# Mutating an antibody Fv against an octopus death domain-containing protein

Target, a death domain-containing protein from Octopus: MAQVECSKLNEELLEKVSKKIGNRWQQIGRELELKQAQLEVFKKDFPNDHIKHAHLMLLKWFTTCDPAKRTLKTLRDALEDAECTEAVACLPSEAK

Starting Fv, with each chain numbered sequentially: VH: QVQLKESGPGLVAPSQSLSITCTVSGFPFTLARMNWVRQPPGKGLEWLGMIRGSGETGYNSALKSRLSISKDNSKSQVFLKMNSLHTDDTARYYCARVLARAIQYWGQGTTLTVSS VL: DIQMTQSPASLSASVGETVTITCRASGNVDGDVAWYQQKQGKSPQLLVYYDDKLADGVPSRFSGSGSGTQYSLKINSLQPEDFGSYYCQHISRYSATFGGGTKLEIK

Every structure and binding outcome here is a computed prediction, and nothing has been measured.

## CDR-H1, CDR-H3 and CDR-L2

The first step is heavy-chain L31Q, at a CDR-H1 leucine that packs against target E80, E83 and T85. If this mutation is introduced, binding is predicted to weaken. The variant has no reliable pose, and polar glutamine may be a poor substitute for leucine's nonpolar surface. The parent sequence, meaning the best design so far, stays in place until a variant beats it.

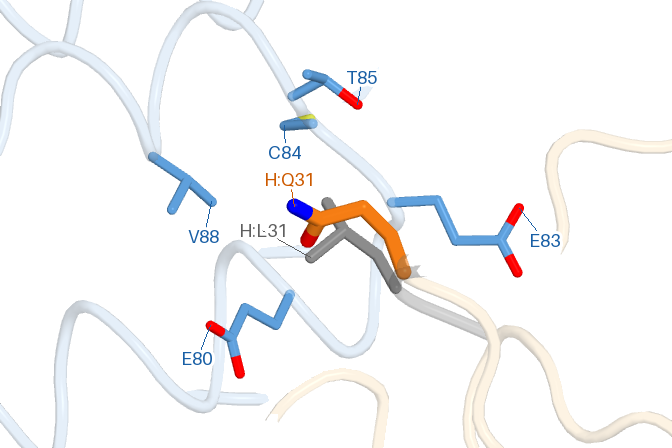
Heavy-chain L31Q beside target E80, E83 and T85, with the old side chain gray, the new one orange and target residues blue. Only one of the repeated predictions is pictured each time, with dashes for its possible hydrogen bonds; the text follows the consensus of the predictions, so the two can differ.

Next come heavy-chain R101F and light-chain Y50R. The CDR-H3 arginine packs and forms a salt bridge with target E31, while the CDR-L2 tyrosine rests on target R30. The variant is predicted to bind much worse, and no dependable pose emerges. Losing a charge pair and placing arginine beside arginine could each be responsible.

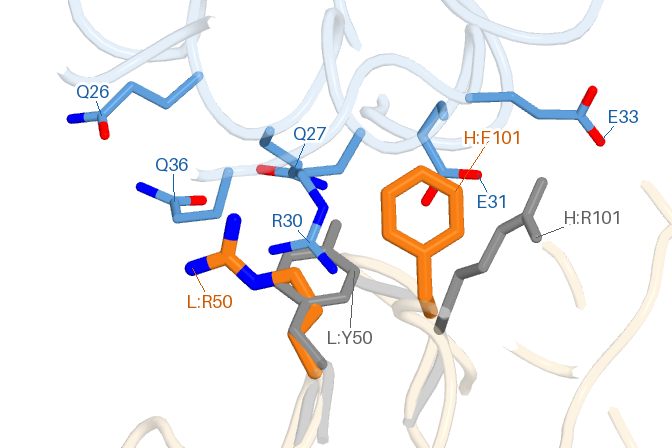
Heavy-chain R101F and light-chain Y50R, laid onto the parent's pose, near target Q27, R30 and E31.

Heavy-chain L99 lies against target A82 and E83. What is modeled here is L99F, and it appears to leave binding about the same. The ring keeps those contacts and reaches target Q27, but heavy-chain L31 slips off target E80, perhaps cancelling the gain. The leucine stays.

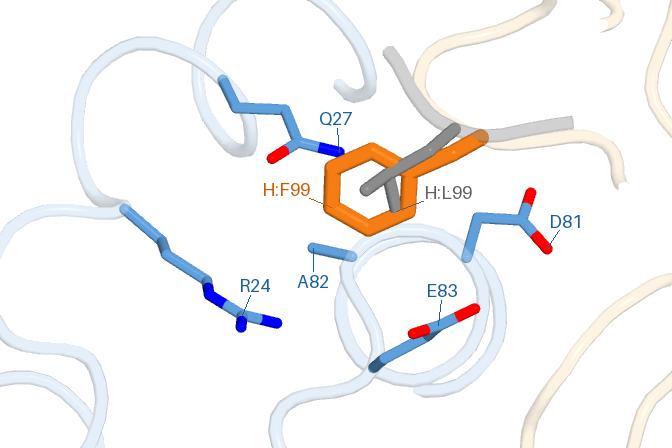
Heavy-chain L99F with target Q27, A82 and E83.

## CDR-L3, CDR-L1 and CDR-H1

Light-chain Y94N replaces a CDR-L3 tyrosine that only grazes target K73 and D77. The bottom line is improved predicted binding, and this becomes the parent sequence. The asparagine makes no lasting contact. Heavy-chain R52 loses its salt bridge to target D77, while light-chain R93 gives up its bonds to target D81 and the E31 backbone and nears the like-charged target K73. These contacts do not explain the improvement.

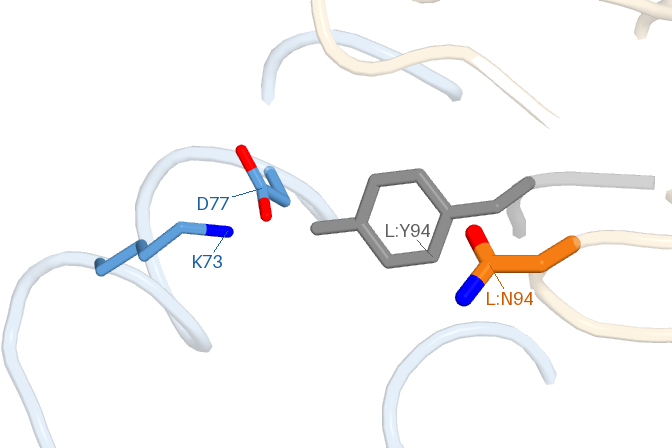
Light-chain Y94N with target K73 and D77.

Heavy-chain P28 packs against target E83, and light-chain D32 forms a salt bridge with target R30. If P28I and D32S are introduced together, binding is expected to weaken sharply. The isoleucine only brushes target E83 and T85, and the serine holds nothing steadily. Heavy-chain R101 gains bonds to target E31 and E33, but heavy-chain contacts with target E80 and Q27 disappear. Either mutation could be the cause.

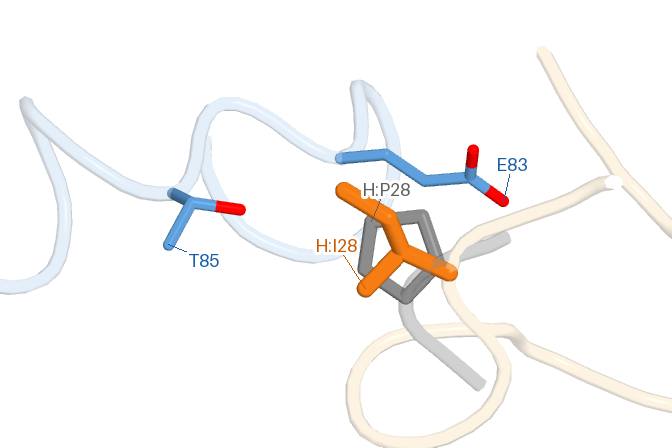
Heavy-chain P28I with target E83 and T85.

The following step pairs heavy-chain L31Y with light-chain D30Q. In this parent the leucine touches target E80, E83, C84 and T85, and the aspartate makes a salt bridge with target K35 and a backbone hydrogen bond to target R30. The variant binds far worse in the model. The tyrosine sits on target T85 and V88, the glutamine has no stable partner, and heavy-chain P28 leaves target E83. Displaced packing and the lost charge may both contribute.

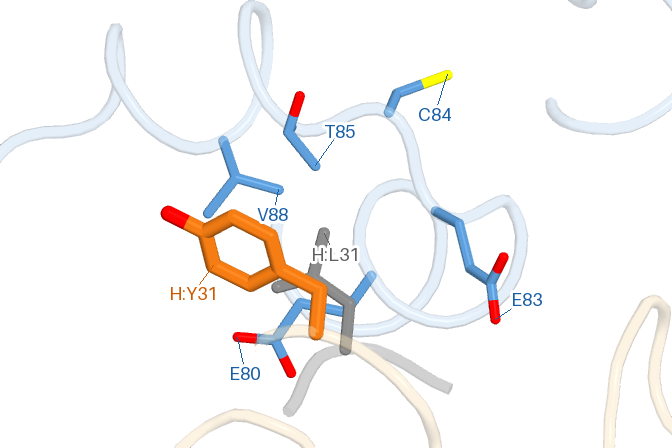
Heavy-chain L31Y with target E80, E83, C84, T85 and V88.

## Around CDR-H1 and the light-chain loops

Heavy-chain F27 and R33 make only glancing contact with target E83 and D81, respectively. Modeled together, F27L and R33N appear to impair binding severely, leaving no trustworthy pose. The phenylalanine may support the loop's shape, and the arginine's charge may suit this acidic surface, but the step cannot separate the two.

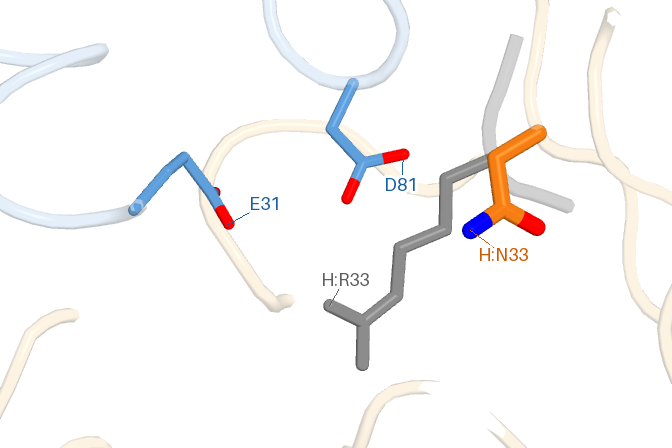
Heavy-chain R33N with target E31 and D81.

Heavy-chain L31H changes the leucine on target E80 and E83 through T85, while light-chain K53R changes a lysine paired with target E40. The net prediction is poorer binding. The histidine keeps only target T85, and the new arginine sits near target R30, a like charge. Heavy-chain R33 and R52 gain salt bridges, which apparently cannot make up for this and for the packing lost by heavy-chain P28 and A100.

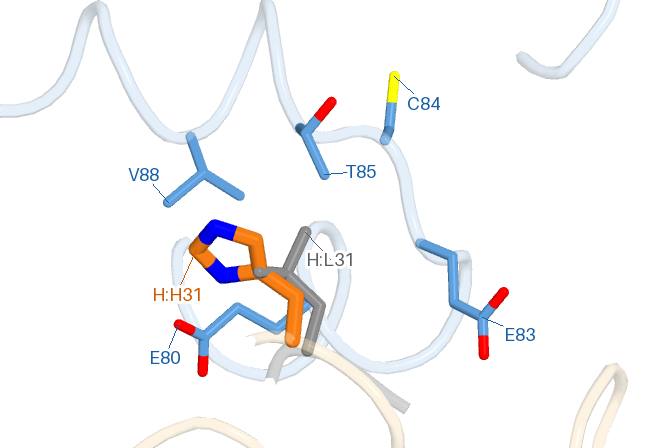
Heavy-chain L31H with target E80, E83, C84 and T85.

Light-chain V29, in CDR-L1, has no regular contact with the target. With V29I, binding is predicted to stay about the same. The isoleucine makes no such contact either. Light-chain D30 gains a salt bridge to target R30 as light-chain G31 loses a backbone hydrogen bond to it, and heavy-chain R101 bonds to the target's E31 backbone. The shifts seem to balance, and the parent is kept.

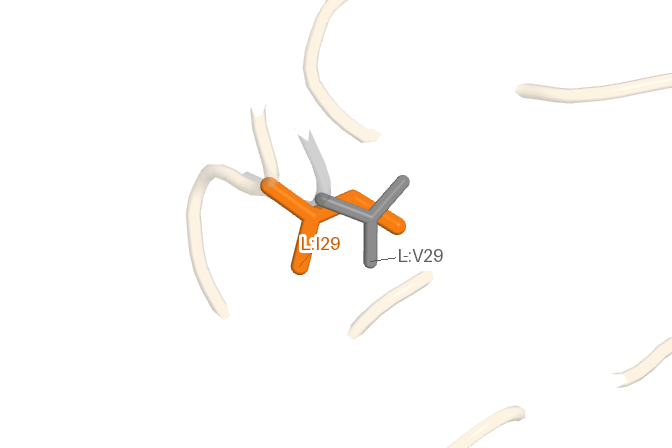
Light-chain V29I, with no target residue close enough to draw.

Heavy-chain F27Y adds a hydroxyl to the ring that skims target E83. This variant is predicted to bind much worse and has no reliable pose. So slight a contact hardly explains that. Since leucine also featured in a poor variant here, the loop may need phenylalanine's particular shape and nonpolar character.

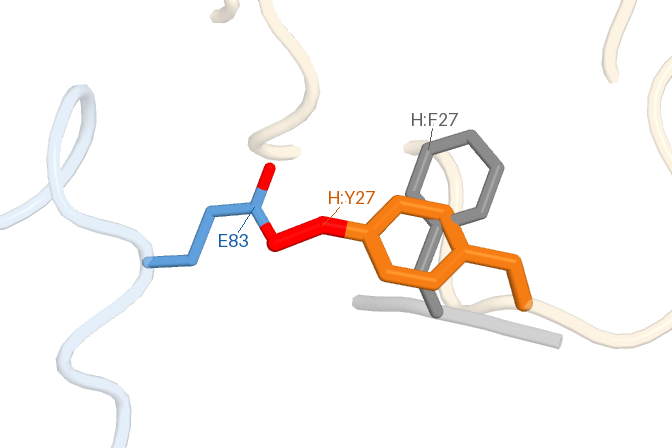
Heavy-chain F27Y with target E83.

## The heavy-chain loops and the acidic face

Heavy-chain R101N removes the arginine that forms a salt bridge with target E31. As modeled, it impairs binding greatly, and the complex cannot be placed with confidence. This time the position changes alone. Neither asparagine nor the earlier phenylalanine offers a long, positively charged side chain, which is probably what target E31 calls for.

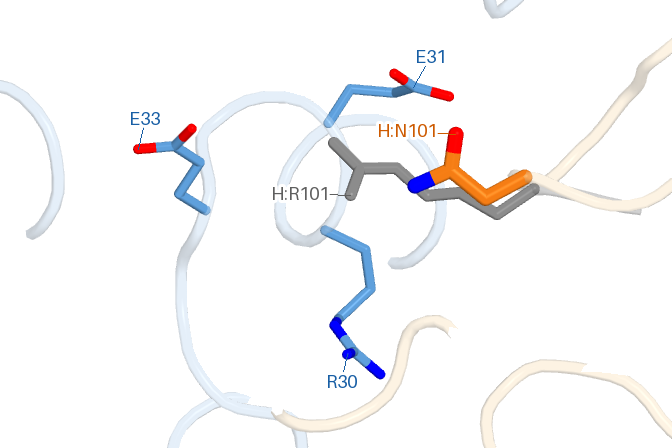
Heavy-chain R101N with target R30, E31 and E33.

Heavy-chain L31R and E56Q come next. The leucine covers target E80, E83, C84 and T85, while the CDR-H2 glutamate pairs with target K73 but lies near the like-charged target D77. The predicted result is far poorer binding. The arginine forms a salt bridge with target E80 and keeps T85, but the glutamine finds no partner, and heavy-chain P28 and S54 lose their holds on target E83 and E80. The new charge pair seems too little to repay these losses.

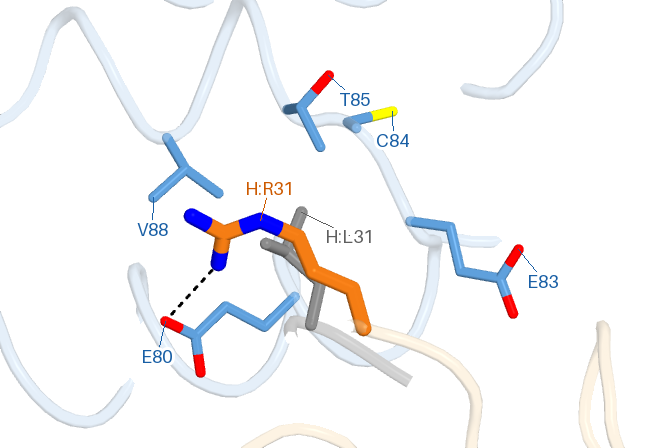
Heavy-chain L31R with target E80, E83, C84 and T85.

Heavy-chain R97 makes a salt bridge with target E83, and light-chain Y50 packs against target R30. If R97Y and Y50V are introduced, binding is expected to drop steeply. No convincing pose remains. Tyrosine cannot supply the charge and valine lacks the ring's reach, so either loss could matter.

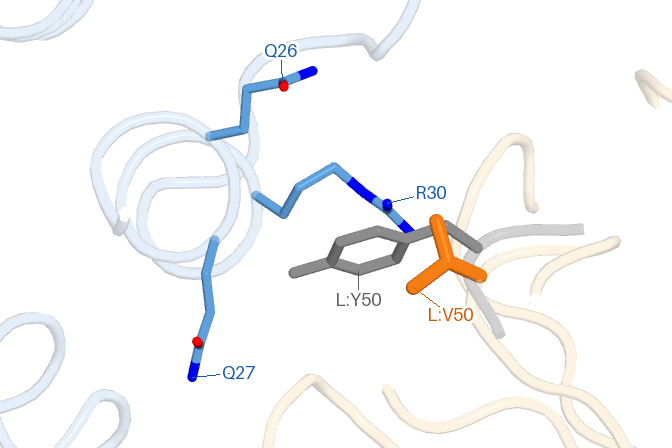
Light-chain Y50V with target Q26, Q27 and R30.

Heavy-chain P28S and L31Y alter two CDR-H1 residues that both touch target E83, with the leucine also covering target E80, C84 and T85. The variant is predicted to bind far worse and lacks a dependable pose. Serine may loosen a loop that proline stiffens, and tyrosine may be too large for the leucine's place.

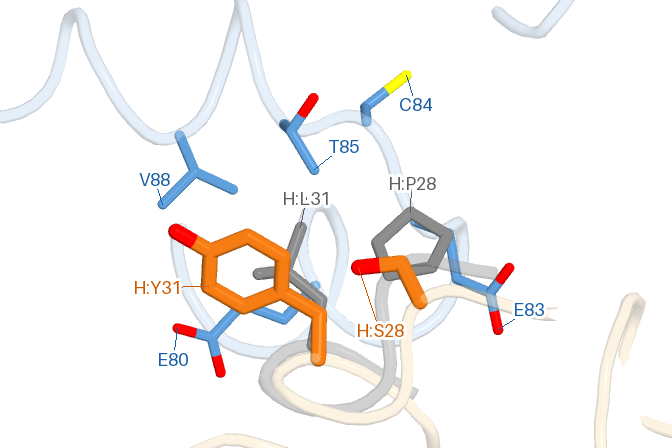
Heavy-chain P28S and L31Y with target E80, E83, C84 and T85.

Heavy-chain G53T adds a side chain where CDR-H2 just meets target E80, and heavy-chain L99F again replaces the leucine on target A82 and E83. In the model, the pair appears to impair binding heavily, with no settled pose. L99F alone was neutral in an earlier parent, so suspicion falls on G53T or the combination. The loop may need glycine's small size or backbone freedom.

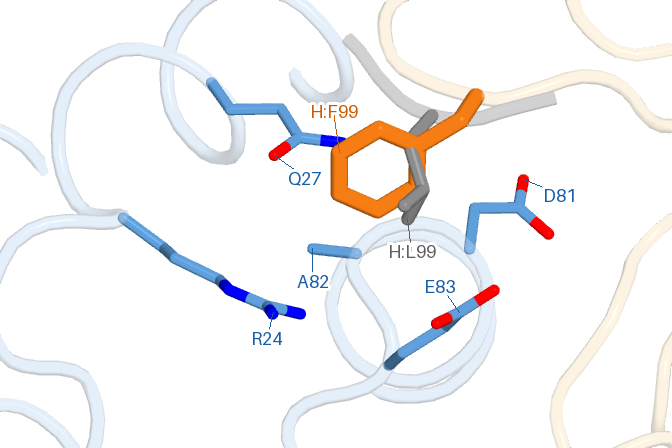
Heavy-chain L99F with target Q27, A82 and E83.

## CDR-L1 and its neighbors

Light-chain V29I returns alongside light-chain V33L, and neither valine touches the target consistently. The upshot is improved predicted binding, making this the parent sequence. Neither new residue forms a steady contact, and light-chain G31 loses its backbone bond to target R30, so the contacts offer no explanation. Because V29I alone was neutral, V33L seems to matter, by itself or with its partner, perhaps through packing beneath the loop.

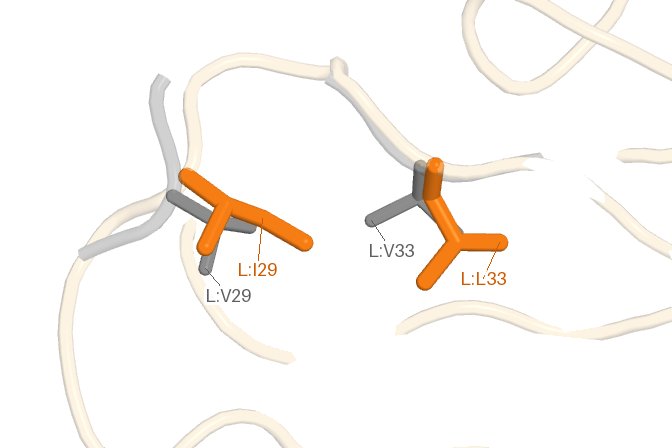
Light-chain V29I and V33L, with no target residue close enough to draw.

Heavy-chain A102S and light-chain D52S change two residues with no lasting target contact. If both are introduced, binding is predicted to stay about the same. The serines also stay clear of the target, which likely explains the small effect. The parent is unchanged.

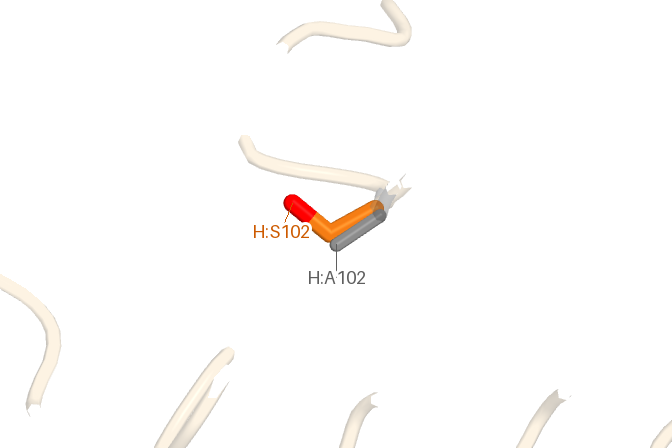
Heavy-chain A102S, with no target residue close enough to draw.

Light-chain D32L replaces the aspartate paired with target R30, and comes with light-chain D52S, which is out of contact. The variant is predicted to bind better, and both mutations are kept. The leucine packs against target R30, while light-chain D30 takes over the salt bridge. That arginine thus gets both nonpolar cover and a counter-charge, whereas the earlier serine at position 32 made no steady contact. D32L is the likelier contributor, though it is never tested alone.

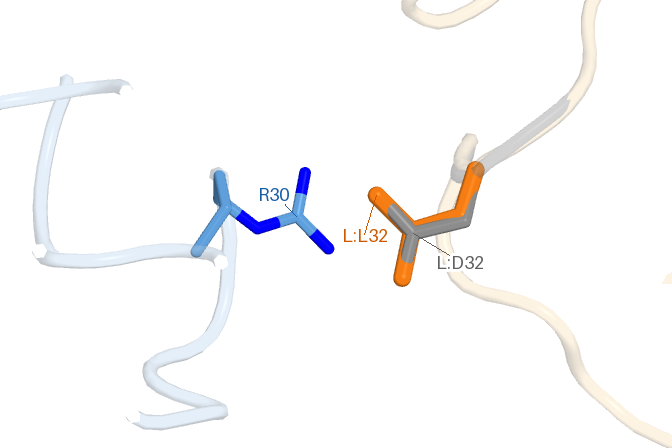
Light-chain D32L with target R30.

## What this target wants

The best design carries light-chain V29I, D32L, V33L, D52S and Y94N, with the heavy chain unchanged. It has a confidently modeled interface and is predicted to bind far better than the start.

Final Fv: VH: QVQLKESGPGLVAPSQSLSITCTVSGFPFTLARMNWVRQPPGKGLEWLGMIRGSGETGYNSALKSRLSISKDNSKSQVFLKMNSLHTDDTARYYCARVLARAIQYWGQGTTLTVSS VL: DIQMTQSPASLSASVGETVTITCRASGNIDGLLAWYQQKQGKSPQLLVYYDSKLADGVPSRFSGSGSGTQYSLKINSLQPEDFGSYYCQHISRNSATFGGGTKLEIK

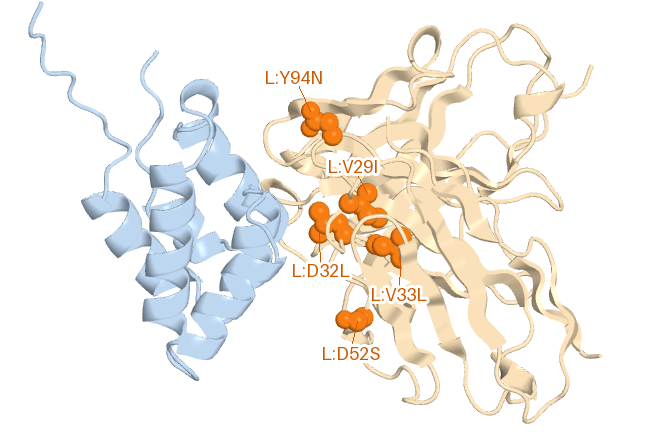
The final complex, with the target pale blue, the binder pale orange and the side chains that differ from the start as orange spheres.

The predictions favor arginines facing the target's acidic residues. The clearest case is heavy-chain R101 at target E31, joined by heavy-chain R97 at E83, heavy-chain R52 at D81 and light-chain R93 at D77. Heavy-chain E56 supplies the opposite charge for target K73.

They also favor compact nonpolar packing around target E80 to T85, from heavy-chain P28, L31 and L99. Every variant replacing heavy-chain L31 fares worse, although only glutamine is tried alone. At target R30, the favored arrangement combines packing from light-chain L32 and Y50 with an acid at light-chain D30. Behind the interface, the models prefer light-chain I29 with L33, and at its edge, asparagine over tyrosine at light-chain 94.

The predictions argue against removing heavy-chain R101's charge, putting polar or aromatic residues at heavy-chain 31, or disturbing heavy-chain F27. More tentatively, they discourage adding a side chain at heavy-chain G53 or bringing positive charge near target R30.